# A minibinder against a DUF4123 domain-containing protein

A phenylalanine on a helix near the target's C-terminus is the landmark of this site, presenting its ring to side chains from neighboring binder helices. The target is a DUF4123 domain-containing protein, and the binder is a helical miniprotein of 83 residues.

Target sequence: MDSTKLITALSCCSDENISLLFEAGAQPEADFLVLKEQHAHRLHSLYIHPQLTEFQNYGPWLLEIDNAEQLPDYLTSLPGCAAVIVSTRYSSMLAVQLSRGCTIVQPDGSTALTRFYASHVIGVLAQCAENDWHAFLFNGITQWWLPGETQWQTLAINPPEVDKPTNHIIRLDKATWQQITDKPEVTSVLREWQKMPTSRAFPPCAQRLMVIKALKKAECLKLDKSKNRILYALFFLNGGNMPESGVLTRTMSP

Starting binder: DKEELKKIEKFAKDLSKEGEKIYSEFKPSPENLEDKAEKFADFLKAFDKLLDRVENLEDSKDFASAKAVKEFILNNPFFKSLS

Folding the sequences together gives this model.
């Protein structure tokens, strides 16, 4: 994926902090342990809540870097990097601020653990400028870069409409929640396909779009059972090949 | 009913042959992917009908016939992957 535009844009940001947002679970375990040992003071988990501590080795982290010239090396060494963030805030404060995105209140009032930094999710949240939580979530963030299909792209963040926010909790109405929630079938196909070699040619954002398109084809073919739509999508995404039987067992749910 | 079992056995045998054909006819070609995937969708629909017939046999307490069809399914790689 081309990072030239990103590096050029950030080379002019000498007074701001540059942070990489990535998932620990996307890293080889040994590489992440080395990273934690070598960069402890630059590395901040977004799983700050005590009930999330046991999941930190799979969850989101910020890595503060010194300058844009380091980006090519870090982006190569951090597979599945979800964002490059430019902020007037130190990465330690930015991590606390962004941790609010990890737990989103659903329309029914229950709390969901959410990958708020996924391109389709953060894109929706960035537009919700009328909400108190938007002003807190994006406070001091001047640039947010997302992985695209071929190159890094900027996130359009709507200017905050709230002057004196009183609530940090992200609560979404039904329509907004539906925009960011992948259907269970999308999640199932994506999880199984990401275990297969054929998925490795595509970045995560492209993988998600391809899964959605494959499931739409299954619907057009009038596969009326969820398991059949999932099997069809996996068959199509694998180039017309049968998935391993163990994978099929896991997708058919008990 | 013996006649119904014969129809189910013929259906399962024909479907198994179609499954093996789909399984063996993989040629990696973008031009053939759509057609092959549509045949796989038709196979999935037919397999569901086979499973429905096994359930009907069980509902009617014809457990011997249901067992025979299930054993055929378990011995076929395509069916095994779907069950």
């Amino acid at each position: 994926m081309d990072s030239t535009k990103l590096i050029t844009a950030l080379s002019c940001c000498s007074d701001e902090n540059i942070s990489l947002l990535f998932e620990a679970g996307a890293q080889p375990e040994a590489d992440f342990l080395v990273l934690k040992e070598q960069h402890a003071h630059r590395l901040h988990s977004l799983y700050i809540h005590p009930q999330l501590t046991e999941f930190q080795n799979y969850g989101p982290w910020l890595l503060e870097i010194d300058n844009a010239e380091q980006l090519p090396d870090y982006l190569t060494s951090l597979p599945g990097c979800a964002a490059v963030i430019v902020s007037t805030r130190y990465s330690s404060m930015l991590a606390v601020q962004l941790s609010r995105g990890c737990t989103i209140v659903q329309p029914d009032g229950s709390t969901a653990l959410t990958r708020f930094y996924a391109s389709h999710v953060i894109g929706v949240l960035a537009q919700c400028a009328e909400n108190d939580w938007h002003a807190f979530l994006f406070n001091g963030i001047t640039q947010w870069w997302l992985p695209g299909e071929t190159q890094w792209q900027t996130l359009a963040i709507n200017p905050p409409e709230v002057d004196k926010p009183t609530n940090h909790i992200i609560r979404l109405d039904k329509a907004t929640w539906q925009q960011i929630t992948d259907k269970p079938e999308v999640t199932s196909v994506l999880r199984e396909w990401q275990k297969m070699p054929t998925s490795r040619a595509f970045p995560p954002c492209a993988q998600r779009l391809m899964v959605i398109k494959a499931l739409k084809k299954a619907e057009c073919l009038k596969l009326d059972k969820s398991k059949n739509r999932i099997l069809y999508a996996l068959f199509f995404l694998n180039g017309g090949n049968m998935p391993e039987s163990g994978v099929l067992t896991r997708t058919m749910s008990p | 009913d013996k006649e119904e079992l014969k129809k189910i056995e013929k259906f399962a045998k024909d479907l198994s042959k179609e499954g093996e054909k789909i399984y063996s006819e993989f040629k990696p070609s973008p031009e053939n992917l759509e057609d092959k995937a549509e045949k796989f969708a038709d196979f999935l629909k037919a397999f569901d009908k086979l499973l429905d017939r096994v359930e009907n046999l069980e509902d009617s307490k014809d457990f011997a016939s249901a067992k025979a069809v299930k054993e055929f399914i378990l011995n076929n790689p395509f069916f095994k992957s779907l069950s």

The phenylalanine is F235. With L231, Y232, F236 and M242 it forms a largely nonpolar target surface, flanked by a polar stretch containing D224, K225, K227 and N228. The binder lays its second helix across both regions, with F40 against the nonpolar surface and D48 at the polar end. Target residues named here are all numbered above 200, and all mutations are in the binder.

Every structure and outcome below comes from a predictive model, and none has been tested by experiment. Each mutant is built on the current lead and compared with it, beginning with the starting binder.

1. The predicted effect of D1S, L5V, F79L and S81L on binding is neutral. Positions 1 and 5, at the binder's N-terminus, and 79, in its tail, have no steady hold on the target before or after mutation. L81 rests against the target's S245, as the serine did, and binder L44 gains contact with target L223. A small polar partner probably offers the leucine little to bury. The current lead stays.

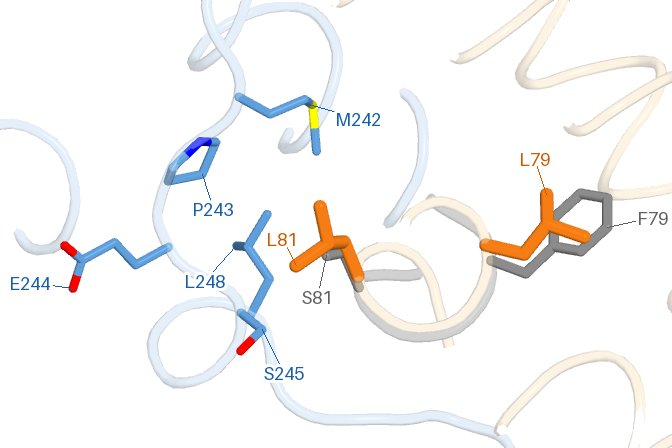
S81L and F79L near target M242, P243, E244, S245 and L248, with old side chains in gray, new ones in orange and target residues in blue. Dashes in these pictures mark polar contacts in a single prediction; a bond that most other predictions lack is treated as absent in the text.

2. Given A37R, the model would expect binding that is greatly diminished. In the second helix, A37 sets its methyl group against the target's Y232. The arginine reaches further, to F235 and F236, and hydrogen bonds to the F236 backbone, while binder L33 loses touch with F236. The added contacts likely come at the price of forcing a long, charged side chain into a close aromatic fit. Alanine is retained.

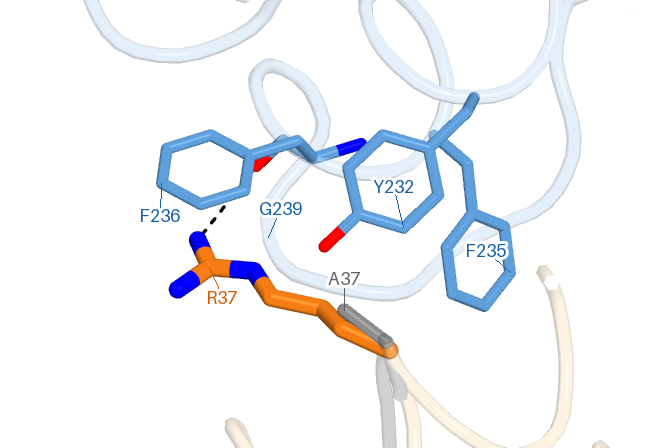
A37R with target Y232, F235, F236 and G239.

3. On the matter of F26V, L33Y, E34A and L82I, predicted binding suffers badly. The loop residue F26 lies over the target's G239 and G240, where the lack of side chains lets a ring approach the backbone; valine gives up this contact. A34 cannot form the salt bridge from E34 to target K217, and I82 leaves target M242. Y33 keeps the leucine's partners, F236 and G239. The blame cannot be apportioned, and the set is discarded.

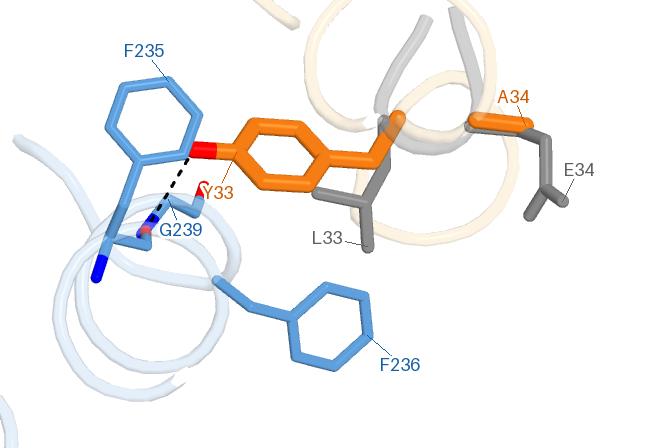
L33Y and E34A beside target F235, F236 and G239, with the old binder superimposed on the new pose.

4. The effect of L33V on binding is computed to be neutral. Near the start of the second helix, valine meets the same target residues as leucine, F236 and G239. Elsewhere, binder A37, F43 and I73 pick up contacts with target F236, L248 and M252 respectively, to no evident advantage. A smaller aliphatic group seems sufficient here, but the current lead keeps its leucine.

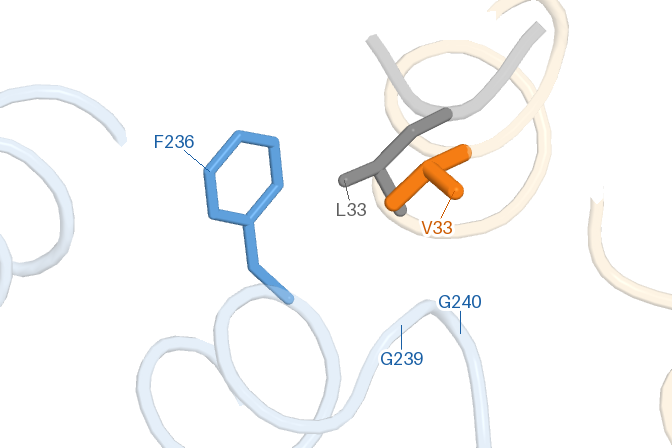
L33V with target F236, G239 and G240.

5. Given D48M, the model would expect much weaker binding. D48 forms salt bridges with the target's K225 and K227 and a hydrogen bond with N228, despite lying near the like-charged D224. Methionine has no charge and is a poor hydrogen-bond partner. The mutant cannot be placed reliably on the target, so its contacts are unknown, but loss of this polar network is a plausible cause. It is set aside.

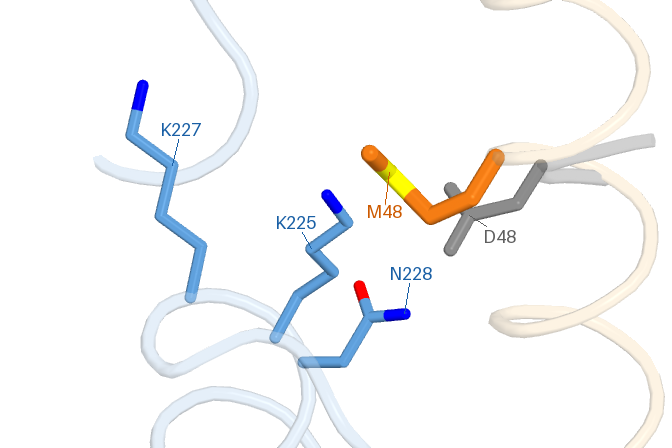
D48M with target K225, K227 and N228.

6. With D48K, predicted binding suffers severely. Lysine might in principle pair with the target's D224, but it also brings positive charge to a position facing K225 and K227. Again no dependable pose emerges. The inference is that attraction to the target's lysines matters more than relief of the repulsion from D224, and the aspartate stays.

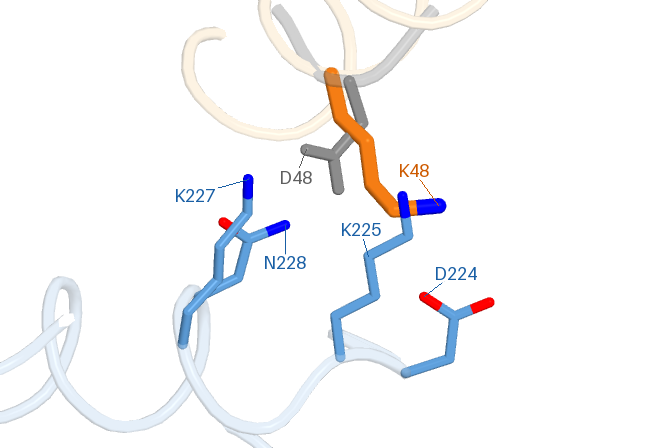
D48K with target D224, K225, K227 and N228, the mutant superimposed on the earlier design's pose.

7. The modelled effect of I22F, Y23W, D48E and S83G on binding is negative. In the first helix, F22 stays on the target's F235, and W23 touches F235 as well as M242, while binder F40 loses M242. G83 remains out of steady contact. E48 keeps the charge and the hydrogen bond to target N228, but exchanges both salt bridges for hydrogen bonds to the backbone of D224 and K225. Side-chain length may therefore matter at 48, although the larger rings could also be responsible. None is carried forward.

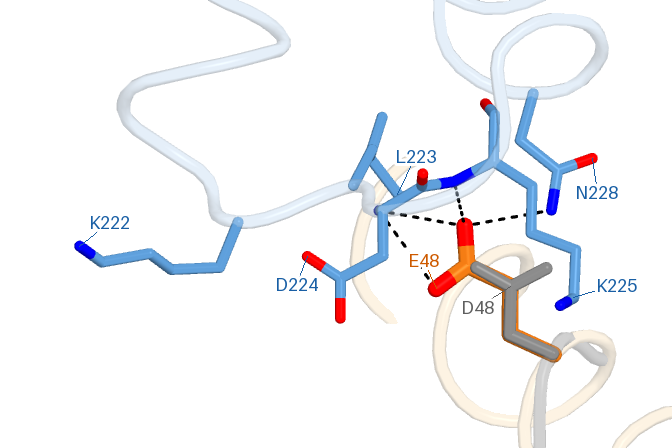
D48E with target K222, L223, D224, K225 and N228, the old binder superimposed on the new pose.

8. Given L33F, L44V, S81A and S83A, the model would expect sharply diminished binding. In the current lead, L44 reaches from the second helix to the target's N228, L231 and Y232. Valine is shorter and less favorable in a helix, while F33 adds bulk where leucine meets target F236 and G239. The alanines remove hydroxyl groups from the tail. With the binding mode uncertain, no single cause can be identified, and the mutant is dropped.

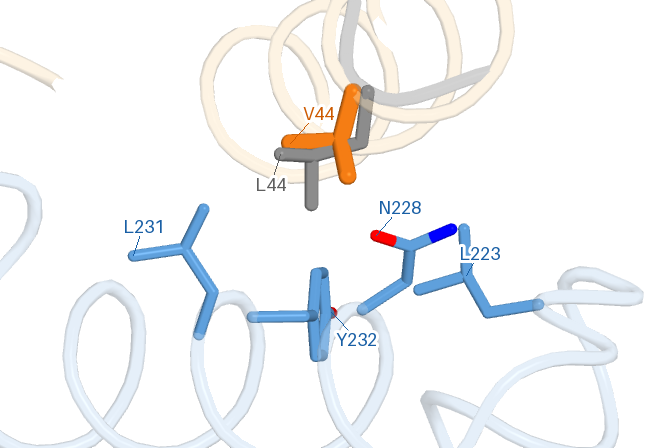
L44V with target L223, N228, L231 and Y232.

9. On the matter of L33Y, D48V, S81Y and L82F, binding is predicted to suffer heavily. Valine removes the carboxylate that serves the target's K225, K227 and N228. Rings replace smaller groups that faced target F236 and G239 (position 33), S245 (81) and M242 (82). The model settles on no trustworthy arrangement. The result agrees with the other losses at 48, though it does not isolate that position, and the current lead stands.

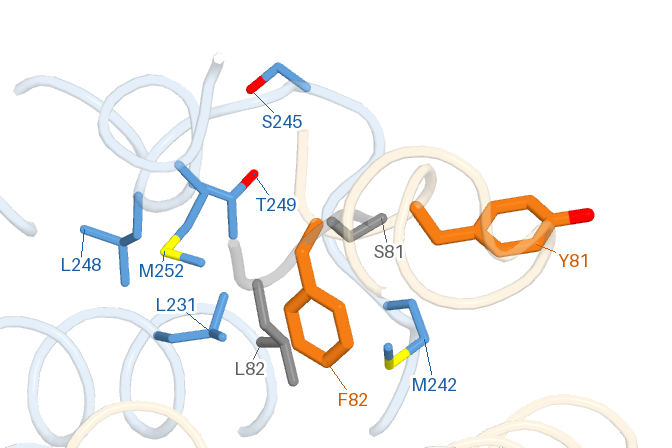
L82F and S81Y with target L231, M242, S245, L248, T249 and M252.

10. The predicted effect of S83V on binding is positive. The C-terminal serine has no steady partner, whereas valine grazes the target's L248 and T249. A nonpolar group may help settle the tail against this loop, although so light a contact explains the gain only in part. This mutant becomes the current lead.

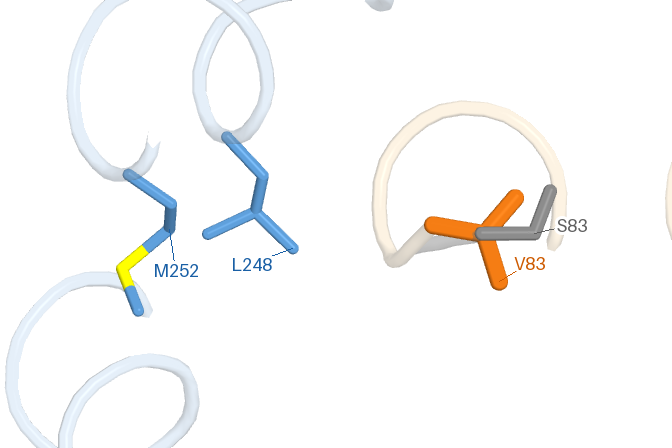
S83V with target L248 and M252.

11. Given P30E, S65A, F78Y and S81K, the model would expect improved binding. None of the new side chains holds steadily to the target. Indeed, position 78 gives up its packing on target M242, and 81 no longer brushes the loop around S245. Elsewhere, the backbone of binder F26 gains a hydrogen bond to target N241 and I22 regains F235, but L44 loses Y232, L82 loses L231, and D48 loses its salt bridge to K227 while again lying near D224. These shifts do not clearly explain the gain, which might arise within the binder, since alanine at 65 should suit the third helix. All four mutations join S83V in the current lead.

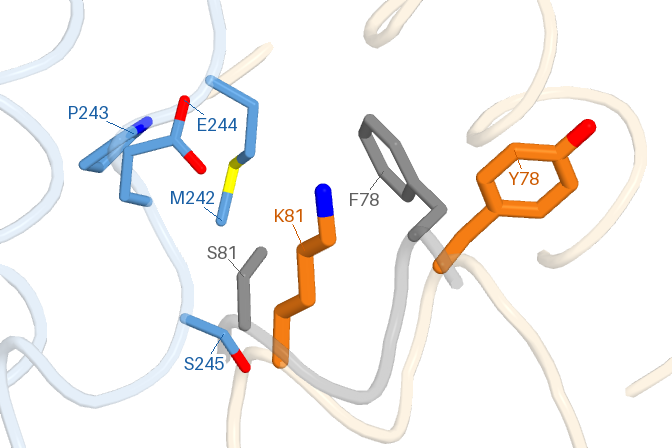
S81K and F78Y with target M242, P243, E244 and S245.

12. With E25R, predicted binding is essentially unaffected. This residue, in the loop after the first helix, only skims the target's N241, whether as glutamate or arginine. Its glancing contact with an uncharged partner presumably makes the sign of the charge unimportant. E25 is kept.

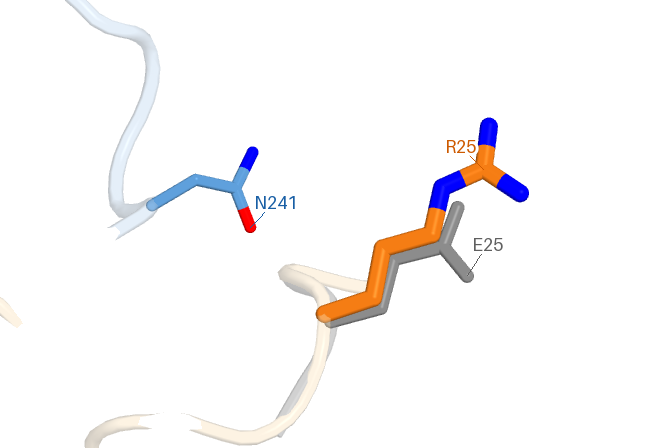
E25R beside target N241.

13. The computed effect of L33F on binding is strongly negative. The ring meets the target's F236 and G239, as leucine does, but the surrounding fit changes. Binder F26 and K36 lose their hydrogen bonds to target N241 and G240, and F40 leaves L231, although L44 recovers Y232. Since valine was tolerated here, and every mutant with an aromatic at 33 fared poorly, the likely explanation is that a ring props the binder away from the target's glycine loop. Leucine remains.

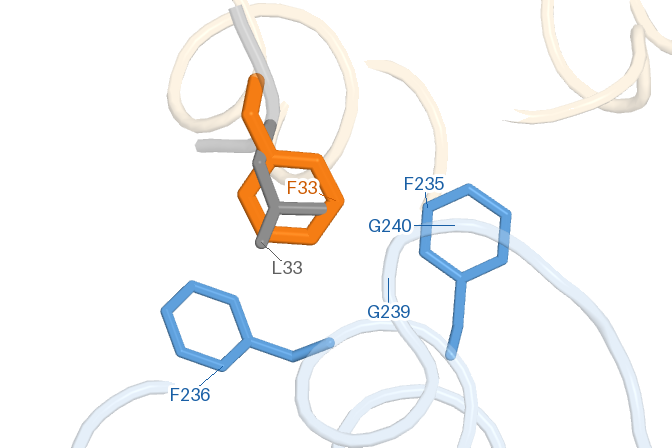
L33F with target F235, F236, G239 and G240.

14. Given L44Y, the model would expect far poorer binding. In the current lead, L44 fits against the target's N228 and L231, between the nonpolar surface and the polar stretch. The tyrosine mutant has no well-defined pose, but a rigid, larger side chain may simply lack room between the helices. The mutation is not adopted.

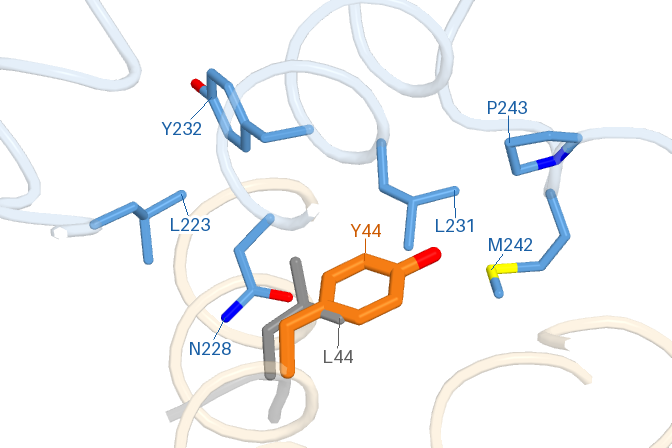
L44Y with target L223, N228, L231, Y232, M242 and P243.

15. On the matter of Y23I, E38W, A41I and F47D, modelled binding suffers greatly. Y23I removes the ring that lies on target M242. E38W adds bulk beside target L221, and A41I does so where a methyl group meets L223 and Y232. F47 has no steady target contact, so aspartate there might instead unsettle the binder's fold. These remain conjectures without a reliable complex, and the current lead is unchanged.

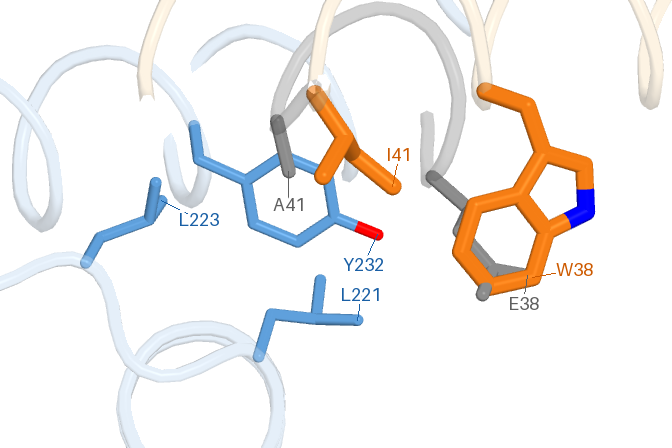
A41I and E38W with target L221, L223 and Y232.

The best design overall is mutant 11, which carries P30E, S65A, F78Y, S81K and S83V. It is predicted to bind much better than the starting binder, with a confidently modelled interface.

Final binder: DKEELKKIEKFAKDLSKEGEKIYSEFKPSEENLEDKAEKFADFLKAFDKLLDRVENLEDSKDFAAAKAVKEFILNNPYFKKLV

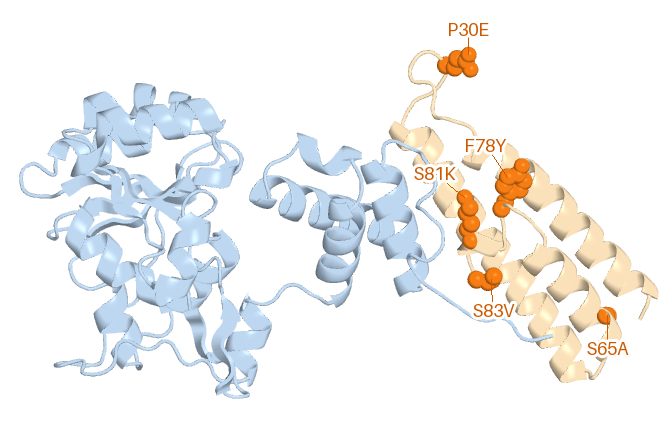
The final complex, with the target in pale blue, the binder in pale orange and the side chains that differ from the start as orange spheres.

The predictions favor preserving the face of the binder's second helix. F40 covers the target's L231, Y232, F235 and M242, supported by I22 and Y23, though none of these was varied alone. Position 37 suits a small side chain, and 41 probably does too. Position 33 prefers leucine or valine to a ring, and 44 prefers leucine to tyrosine. At 48, the short carboxylate of aspartate suits target K225 and N228; every mutant that replaces it is predicted to bind less well.

Around this core, the favored design keeps F26 and K36 on the target's glycine loop, and E34 paired with target K217. Valine is preferred to serine at 83, where in the final model it joins binder L51, K70 and I73 around target M252. The predictions argue against added bulk at 33, 37 and 44 and against losing the negative charge at 48, and they leave more freedom in the tail and at peripheral positions such as 25.